# Fitting a nanobody to excinuclease ABC subunit C

How does a binder grip a surface where exposed leucines and loop backbone lie among charged side chains? It must cover the greasy groups without leaving polar ones stranded. That is the problem at this site on excinuclease ABC subunit C, from candidate-phylum bacteria.

Target sequence: MYHVYLLRSIKHPRMTYVGFTTKDVRNRMDEHNLGLTKTTAPHIPWAIETVITFNDILKAKTFERYLKSGSGYSFAKRHFWSCET

Starting nanobody: QVQLVESGGGSVQAGGSLRLSCAASGNAAGSEVLGWFRQGPGKEREGVASIFRKTGEPYYTDSVKGRFTISQDNAKNTIYLQMNSLKPEDTAMYFCAGLGDDNDDDYDSDKGYYWGRGTQVTVSS

Predicted starting complex, target first:
């Protein structure tokens, strides 16, 4: 299974991260929260906001790429973010 | 050339304690973050604890909070993991890891980490 996951920083709620993993998403979040990913280390701790699981790696990677685009950001803001307008 | 060397593994009864050590050398000694991972039989590798070396700030996964304590000795470039109240579920190969300069955060990869060879911890019921 292939997971596209969204994290939100607990300390810095405007900070978000879109990632891809084939691992257990909780294990991947723990790696972020141990400071073992350069991009996310400055804003630990992180919490899982949304996980979208695919049975097709190409679909998952395409969706990750989309969410990192401007239109994908707007889509995620509308459909995935809680309480932030 | 091995840049992270773990020691202190062994067998203990449930409820027992062990103390792991990891000595860093070479480029791994310069890592901003050092930490511990573990891999149990038939399981994927998971993070356990880390320490930011400049500040001494420790981080733990929920499964070990309150039972494990990470610390460092900067003069020896060594980190420690004090493991108390051990459970059979803690049985795993424990690896020391350090954040490398070319860490790739867009994909699951061992690239961008320094890894030790691991030390076995076995907790019997």

Numbering is sequential along each chain. Every structure and outcome here reflects a prediction model's view of the interface; none is a laboratory measurement.

Initially, the binder's CDR2 and framework surround target Leu34, while CDR3 follows the target loop from Leu36 to Thr39. Each round mutates the incumbent, the best binder so far.

## Round 1: L34M/L99I

What comes of exchanging two leucines for other hydrophobic residues? The predicted effect is positive, and both mutations carry forward. In CDR3, Ile99 keeps leucine's contacts with target Leu36 and Lys38, while binder Asn103 gains a hydrogen bond to the Leu36 backbone. CDR1 position 34 has no steady target contact. Either mutation may subtly reshape the loops.

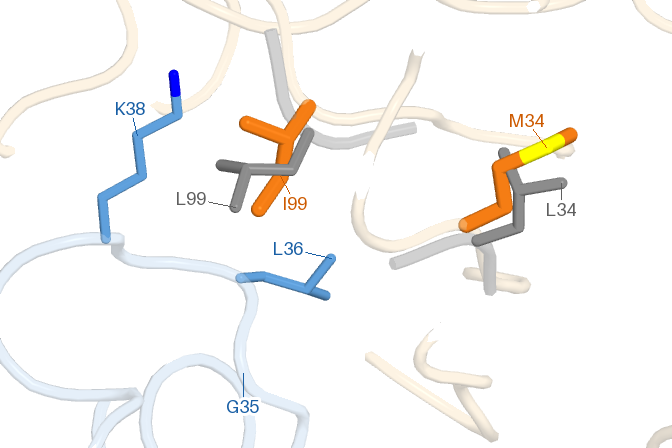
L99I/L34M with target Gly35, Leu36 and Lys38; old side chains are gray, new ones orange and target residues blue. The close-ups each come from a single predicted structure, whose polar contacts are dashed; a bond that most other predictions lack is treated as absent in the text.

## Round 2: D101V/Y107W/S109I

Does a greasier CDR3 help? The predicted effect is negative. Trp107 extends beyond target Phe20 to Thr22 and Ile57, and Ile109 meets target Glu31. However, binder positions 100 and 101 lose their backbone hydrogen bonds to target Lys38, which may outweigh the added packing.

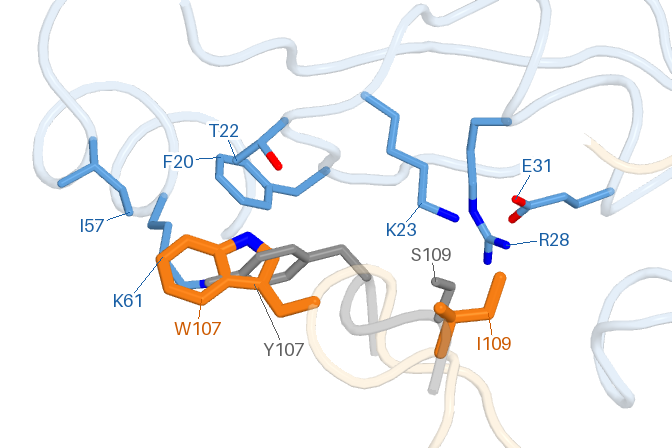
Y107W/S109I with target Phe20, Thr22, Glu31 and Ile57.

## Round 3: G30S/G100N

What if two glycines gain polar side chains? The predicted effect is neutral, so the incumbent stays. Neither new residue engages the target steadily. Backbone bonds to target Lys38 disappear, perhaps offset by new bonds from binder Asp104 to target Tyr17 and Thr39.

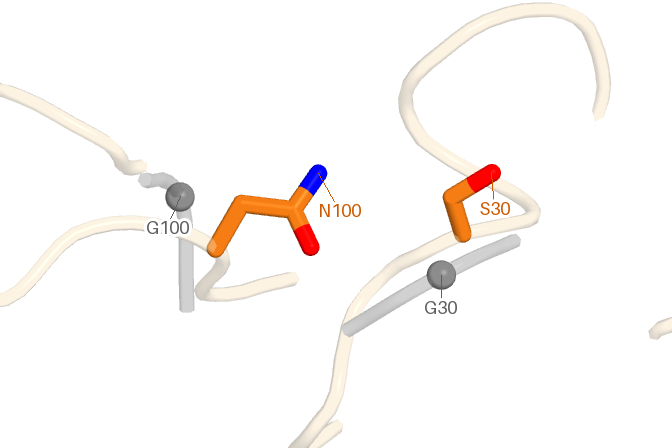
G100N/G30S, with no target residue near enough to draw.

## Round 4: F52Y/I99L/Y113F

How do three conservative swaps fare? Their predicted effect is strongly negative. No reliable pose emerges to explain why. Phe113 cannot make tyrosine's hydrogen bond to the target Leu36 backbone, and Tyr52 adds a hydroxyl where CDR2 rested against target Gly35 and Ile44; either could contribute.

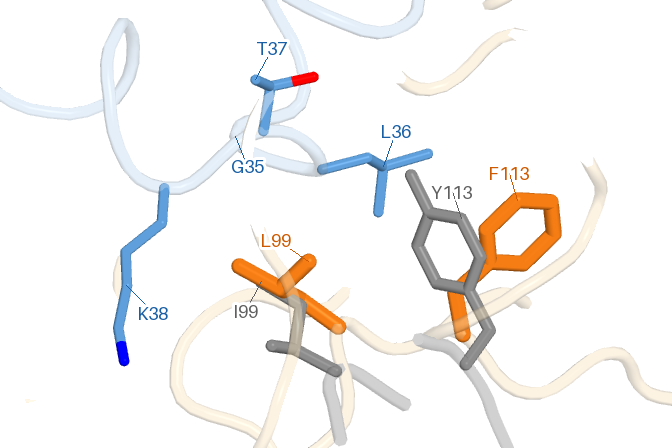
I99L/Y113F with target Gly35 through Lys38.

## Round 5: G100N/Y113N

Can asparagine serve at both CDR3 positions? The predicted effect is negative. Asn113 loses tyrosine's packing and hydrogen bond at target Leu36, probably being too short, and position 100 loses its backbone bond to target Lys38.

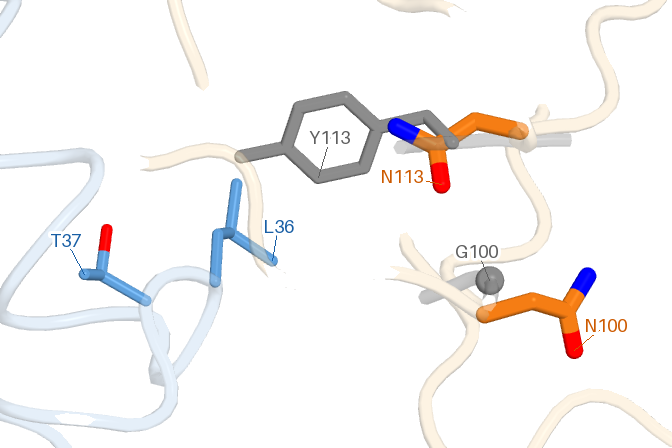
Y113N/G100N beside target Leu36 and Thr37.

## Round 6: S50F/Y59V/N103L

What happens when three side chains lose their polar groups? A strongly negative effect is predicted, with no dependable pose. The replacements cannot supply the bonds from binder Ser50 and Asn103 to the target backbone, and valine probably covers target Leu34 and Ile44 less well than Tyr59.

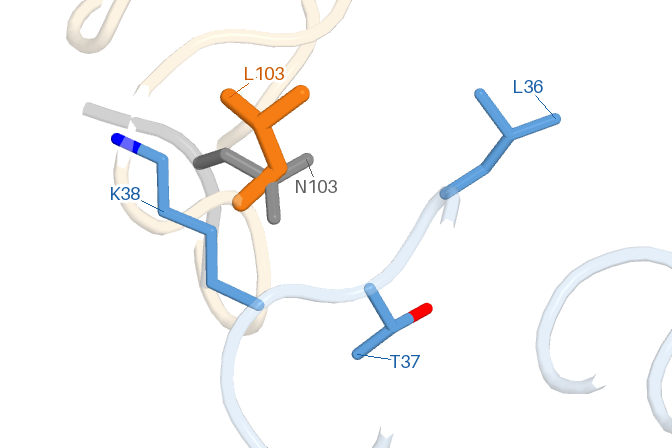
N103L laid onto the earlier pose, with target Leu36, Thr37 and Lys38.

## Round 7: V33L/I99V/Y107D

Does trading a ring for an acid pay, alongside two aliphatic swaps? The predicted effect is negative. Asp107 gains a salt bridge with target Arg28, and CDR1's Leu33 settles against target Gly35 and Leu36. Yet the smaller Val99 only grazes Leu36, and binder Asn103 loses its bonds to that loop's backbone. Gains elsewhere apparently cannot compensate.

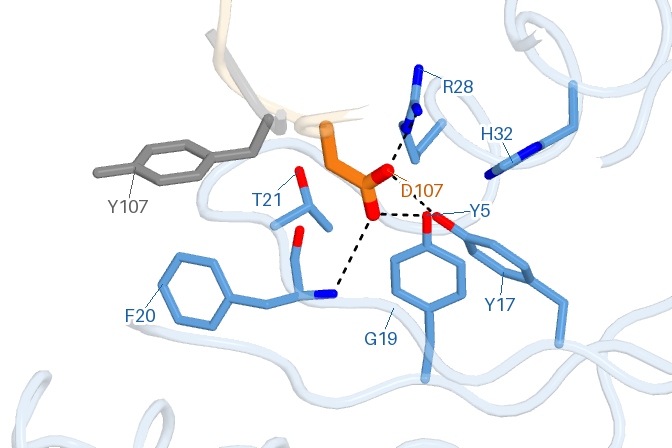
Y107D among target Tyr5, Phe20 and Arg28.

## Round 8: Y59N/S109A/Y113S

Are smaller side chains enough? Here the predicted effect is strongly negative. Asn59 retains target Leu34 but loses Ile44, and Ser113 lets go of target Leu36. Binder Ser109 had little contact to lose, so the missing rings are the likelier cause.

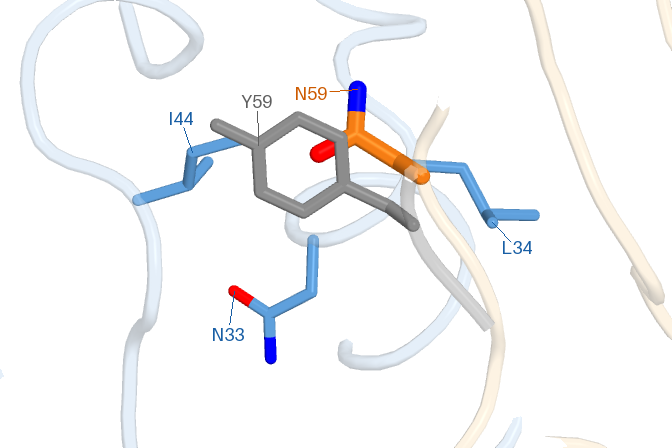
Y59N with target Asn33, Leu34 and Ile44.

## Round 9: S50M/G100A/Y113F

What follows from removing two hydroxyls and stiffening a glycine position? The predicted effect is strongly negative, and the binder's placement becomes uncertain. The hydroxyls of binder Ser50 and Tyr113 had bonded to the backbone of target Leu34 and Leu36, making their loss a plausible cause.

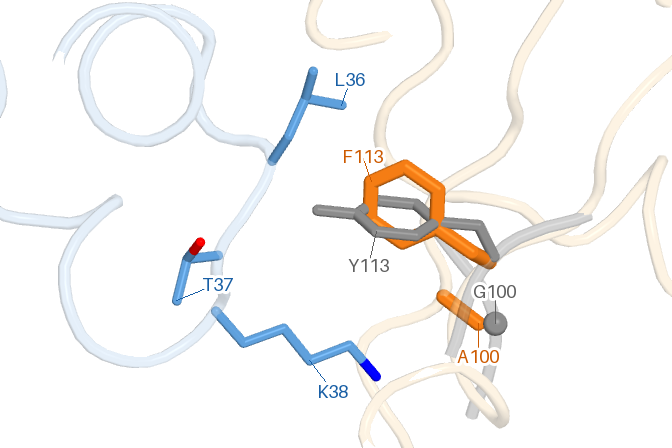
Y113F/G100A laid onto the earlier pose, with target Leu36 through Lys38.

## Round 10: G30S/G100N/N103Y

How does round 3's pair fare with N103Y added? The predicted effect is positive, and all three mutations enter the incumbent. Since the pair alone is neutral, Tyr103 makes the difference in this background, although it gives up asparagine's bonds to the target backbone and holds no steady contact. The benefit may be indirect: binder Asp101 now forms a salt bridge with target Lys38 in place of a backbone bond. Binder Tyr113 now only brushes the target.

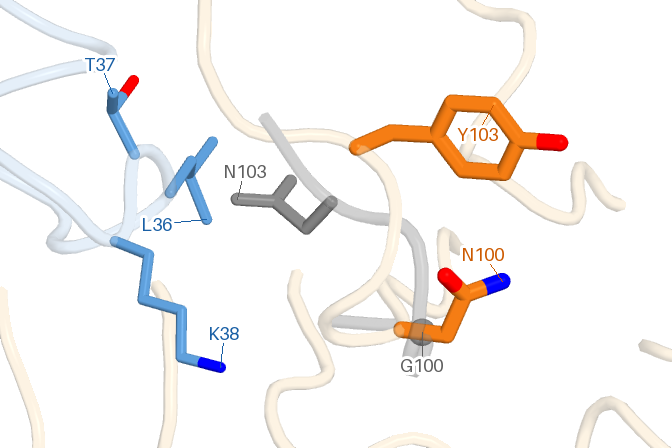
N103Y/G100N with target Leu36, Thr37 and Lys38.

## Round 11: S50G/Y113W

What if one side chain vanishes while another grows? The predicted effect is strongly negative, leaving no trustworthy pose. Glycine cannot reproduce Ser50's bond to target Leu34, and Trp113 may fit poorly beside target Glu31 and Leu36.

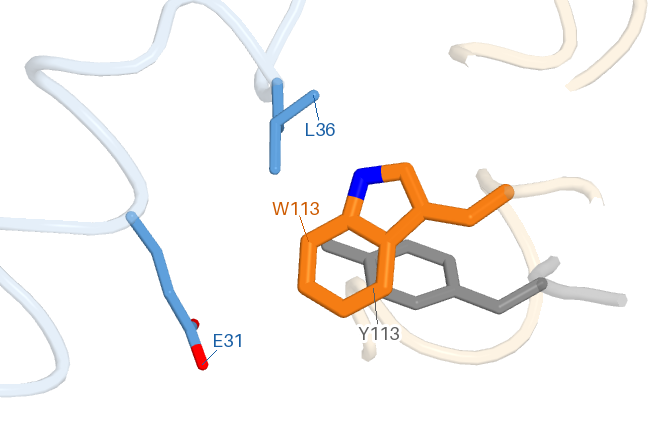
Y113W near target Glu31 and Leu36.

## Round 12: S50W/Y59W

Can CDR2 accommodate two tryptophans? A strongly negative effect is predicted. Both original residues lie against target Leu34, so crowding is plausible, though there is no reliable pose to check.

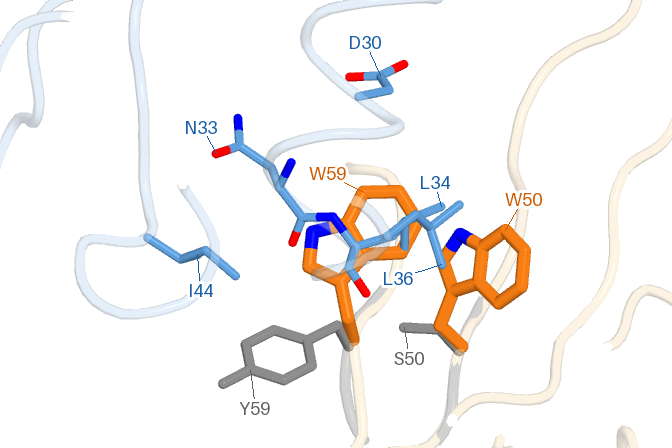
Y59W/S50W laid onto the earlier pose, with target Leu34, Leu36 and Ile44.

## Round 13: S50G/D108E/Y113G

What do two glycines and a longer acid bring? Their predicted effect is strongly negative, with the pose unresolved. Binder Asp108 had no steady contact, so suspicion falls on losing Ser50's bond to target Leu34 and on added backbone flexibility.

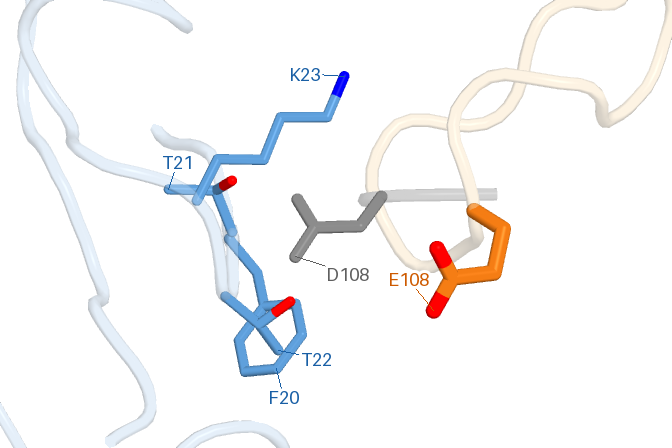
D108E laid onto the earlier pose, with target Phe20 through Lys23.

## Round 14: S30G/Y103N/Y113R

How do two reversions combine with a new charge? The predicted effect is negative. Neither restored residue holds the target. Arg113 pairs with target Glu31 but approaches target Lys23 and Arg28, which probably repel it. Binder Asp101 also loses its salt bridge to target Lys38.

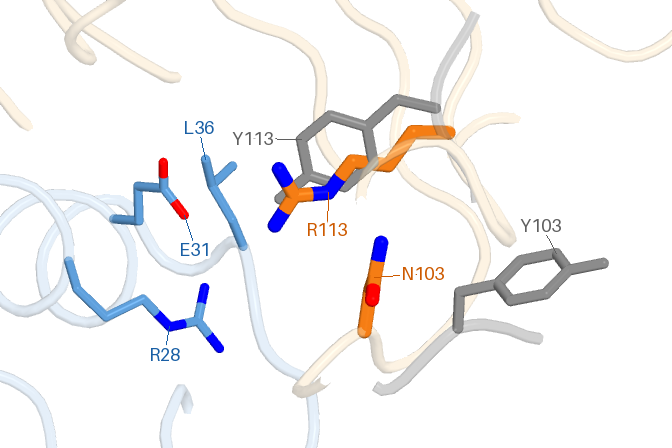
Y113R/Y103N with target Arg28, Glu31 and Leu36.

## Round 15: S50K/D104F

Does the site accept lysine in CDR2 and phenylalanine in CDR3? The predicted effect is strongly negative, without a credible pose. Lys50 would put a long, charged chain against target Leu34, while Phe104 cannot keep aspartate's hydrogen bond to the target Lys38 backbone.

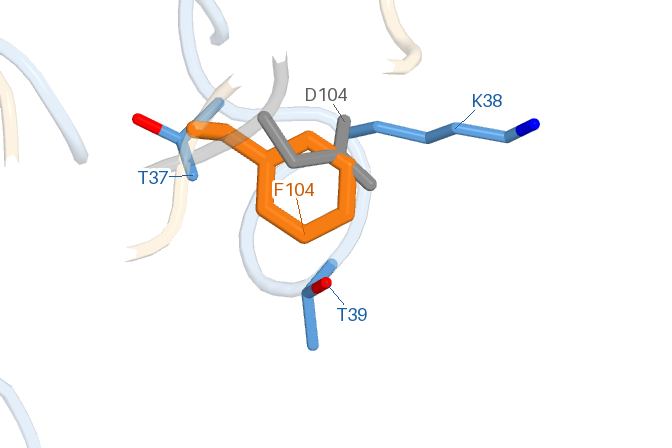
D104F beside target Thr37, Lys38 and Thr39.

## Round 16: V33H/D101E/D105E

What about a histidine and two lengthened acids? A strongly negative effect is predicted. Glu101 preserves the salt bridge with target Lys38, and binder positions 33 and 105 remain marginal. Binder Phe52 loses target Gly35, but the contacts hardly explain so large a drop.

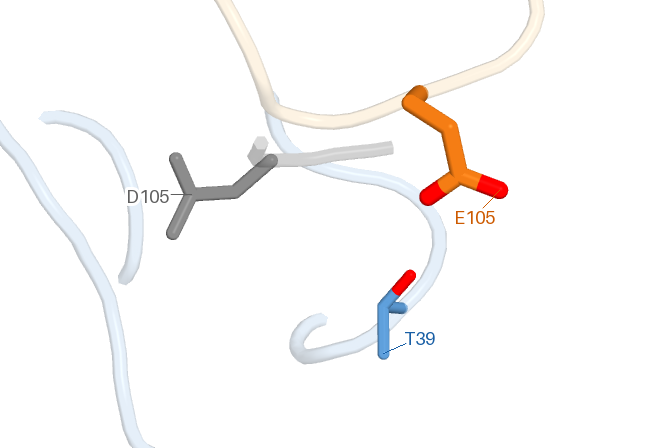
D105E near target Thr39, with the old binder laid onto the new pose.

## What this target wants

The best design comes from round 10 and carries G30S/L34M/L99I/G100N/N103Y. Relative to the start, the predicted effect is strongly positive, with moderate confidence in the modelled interface.

Final sequence: QVQLVESGGGSVQAGGSLRLSCAASGNAASSEVMGWFRQGPGKEREGVASIFRKTGEPYYTDSVKGRFTISQDNAKNTIYLQMNSLKPEDTAMYFCAGINDDYDDDYDSDKGYYWGRGTQVTVSS

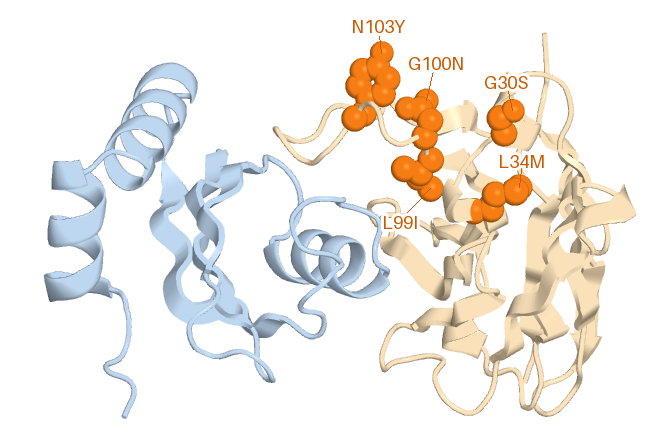
The final complex, with the target pale blue, the binder pale orange and mutated side chains as orange spheres.

The predictions favor small, hydrogen-bonding Ser50 and aromatic Tyr59 around target Leu34, supported by Thr61. Binder Phe52 covers target Gly35, Phe37 and Ile99 cover target Leu36, and Tyr107 meets target Phe20. Binder acids serve the polar rim: Asp101 and Asp104 engage target Lys38, while Glu44 and Asp110 engage target Lys23. Tyrosines are also favored at binder positions 103 and 113, despite little direct contact in the final model.

The predictions disfavor every variant replacing Ser50, Tyr59 or Tyr113, although none of those mutations appears alone. They also disfavor adding contacts elsewhere while loosening the hold on the target's Leu36–Lys38 loop.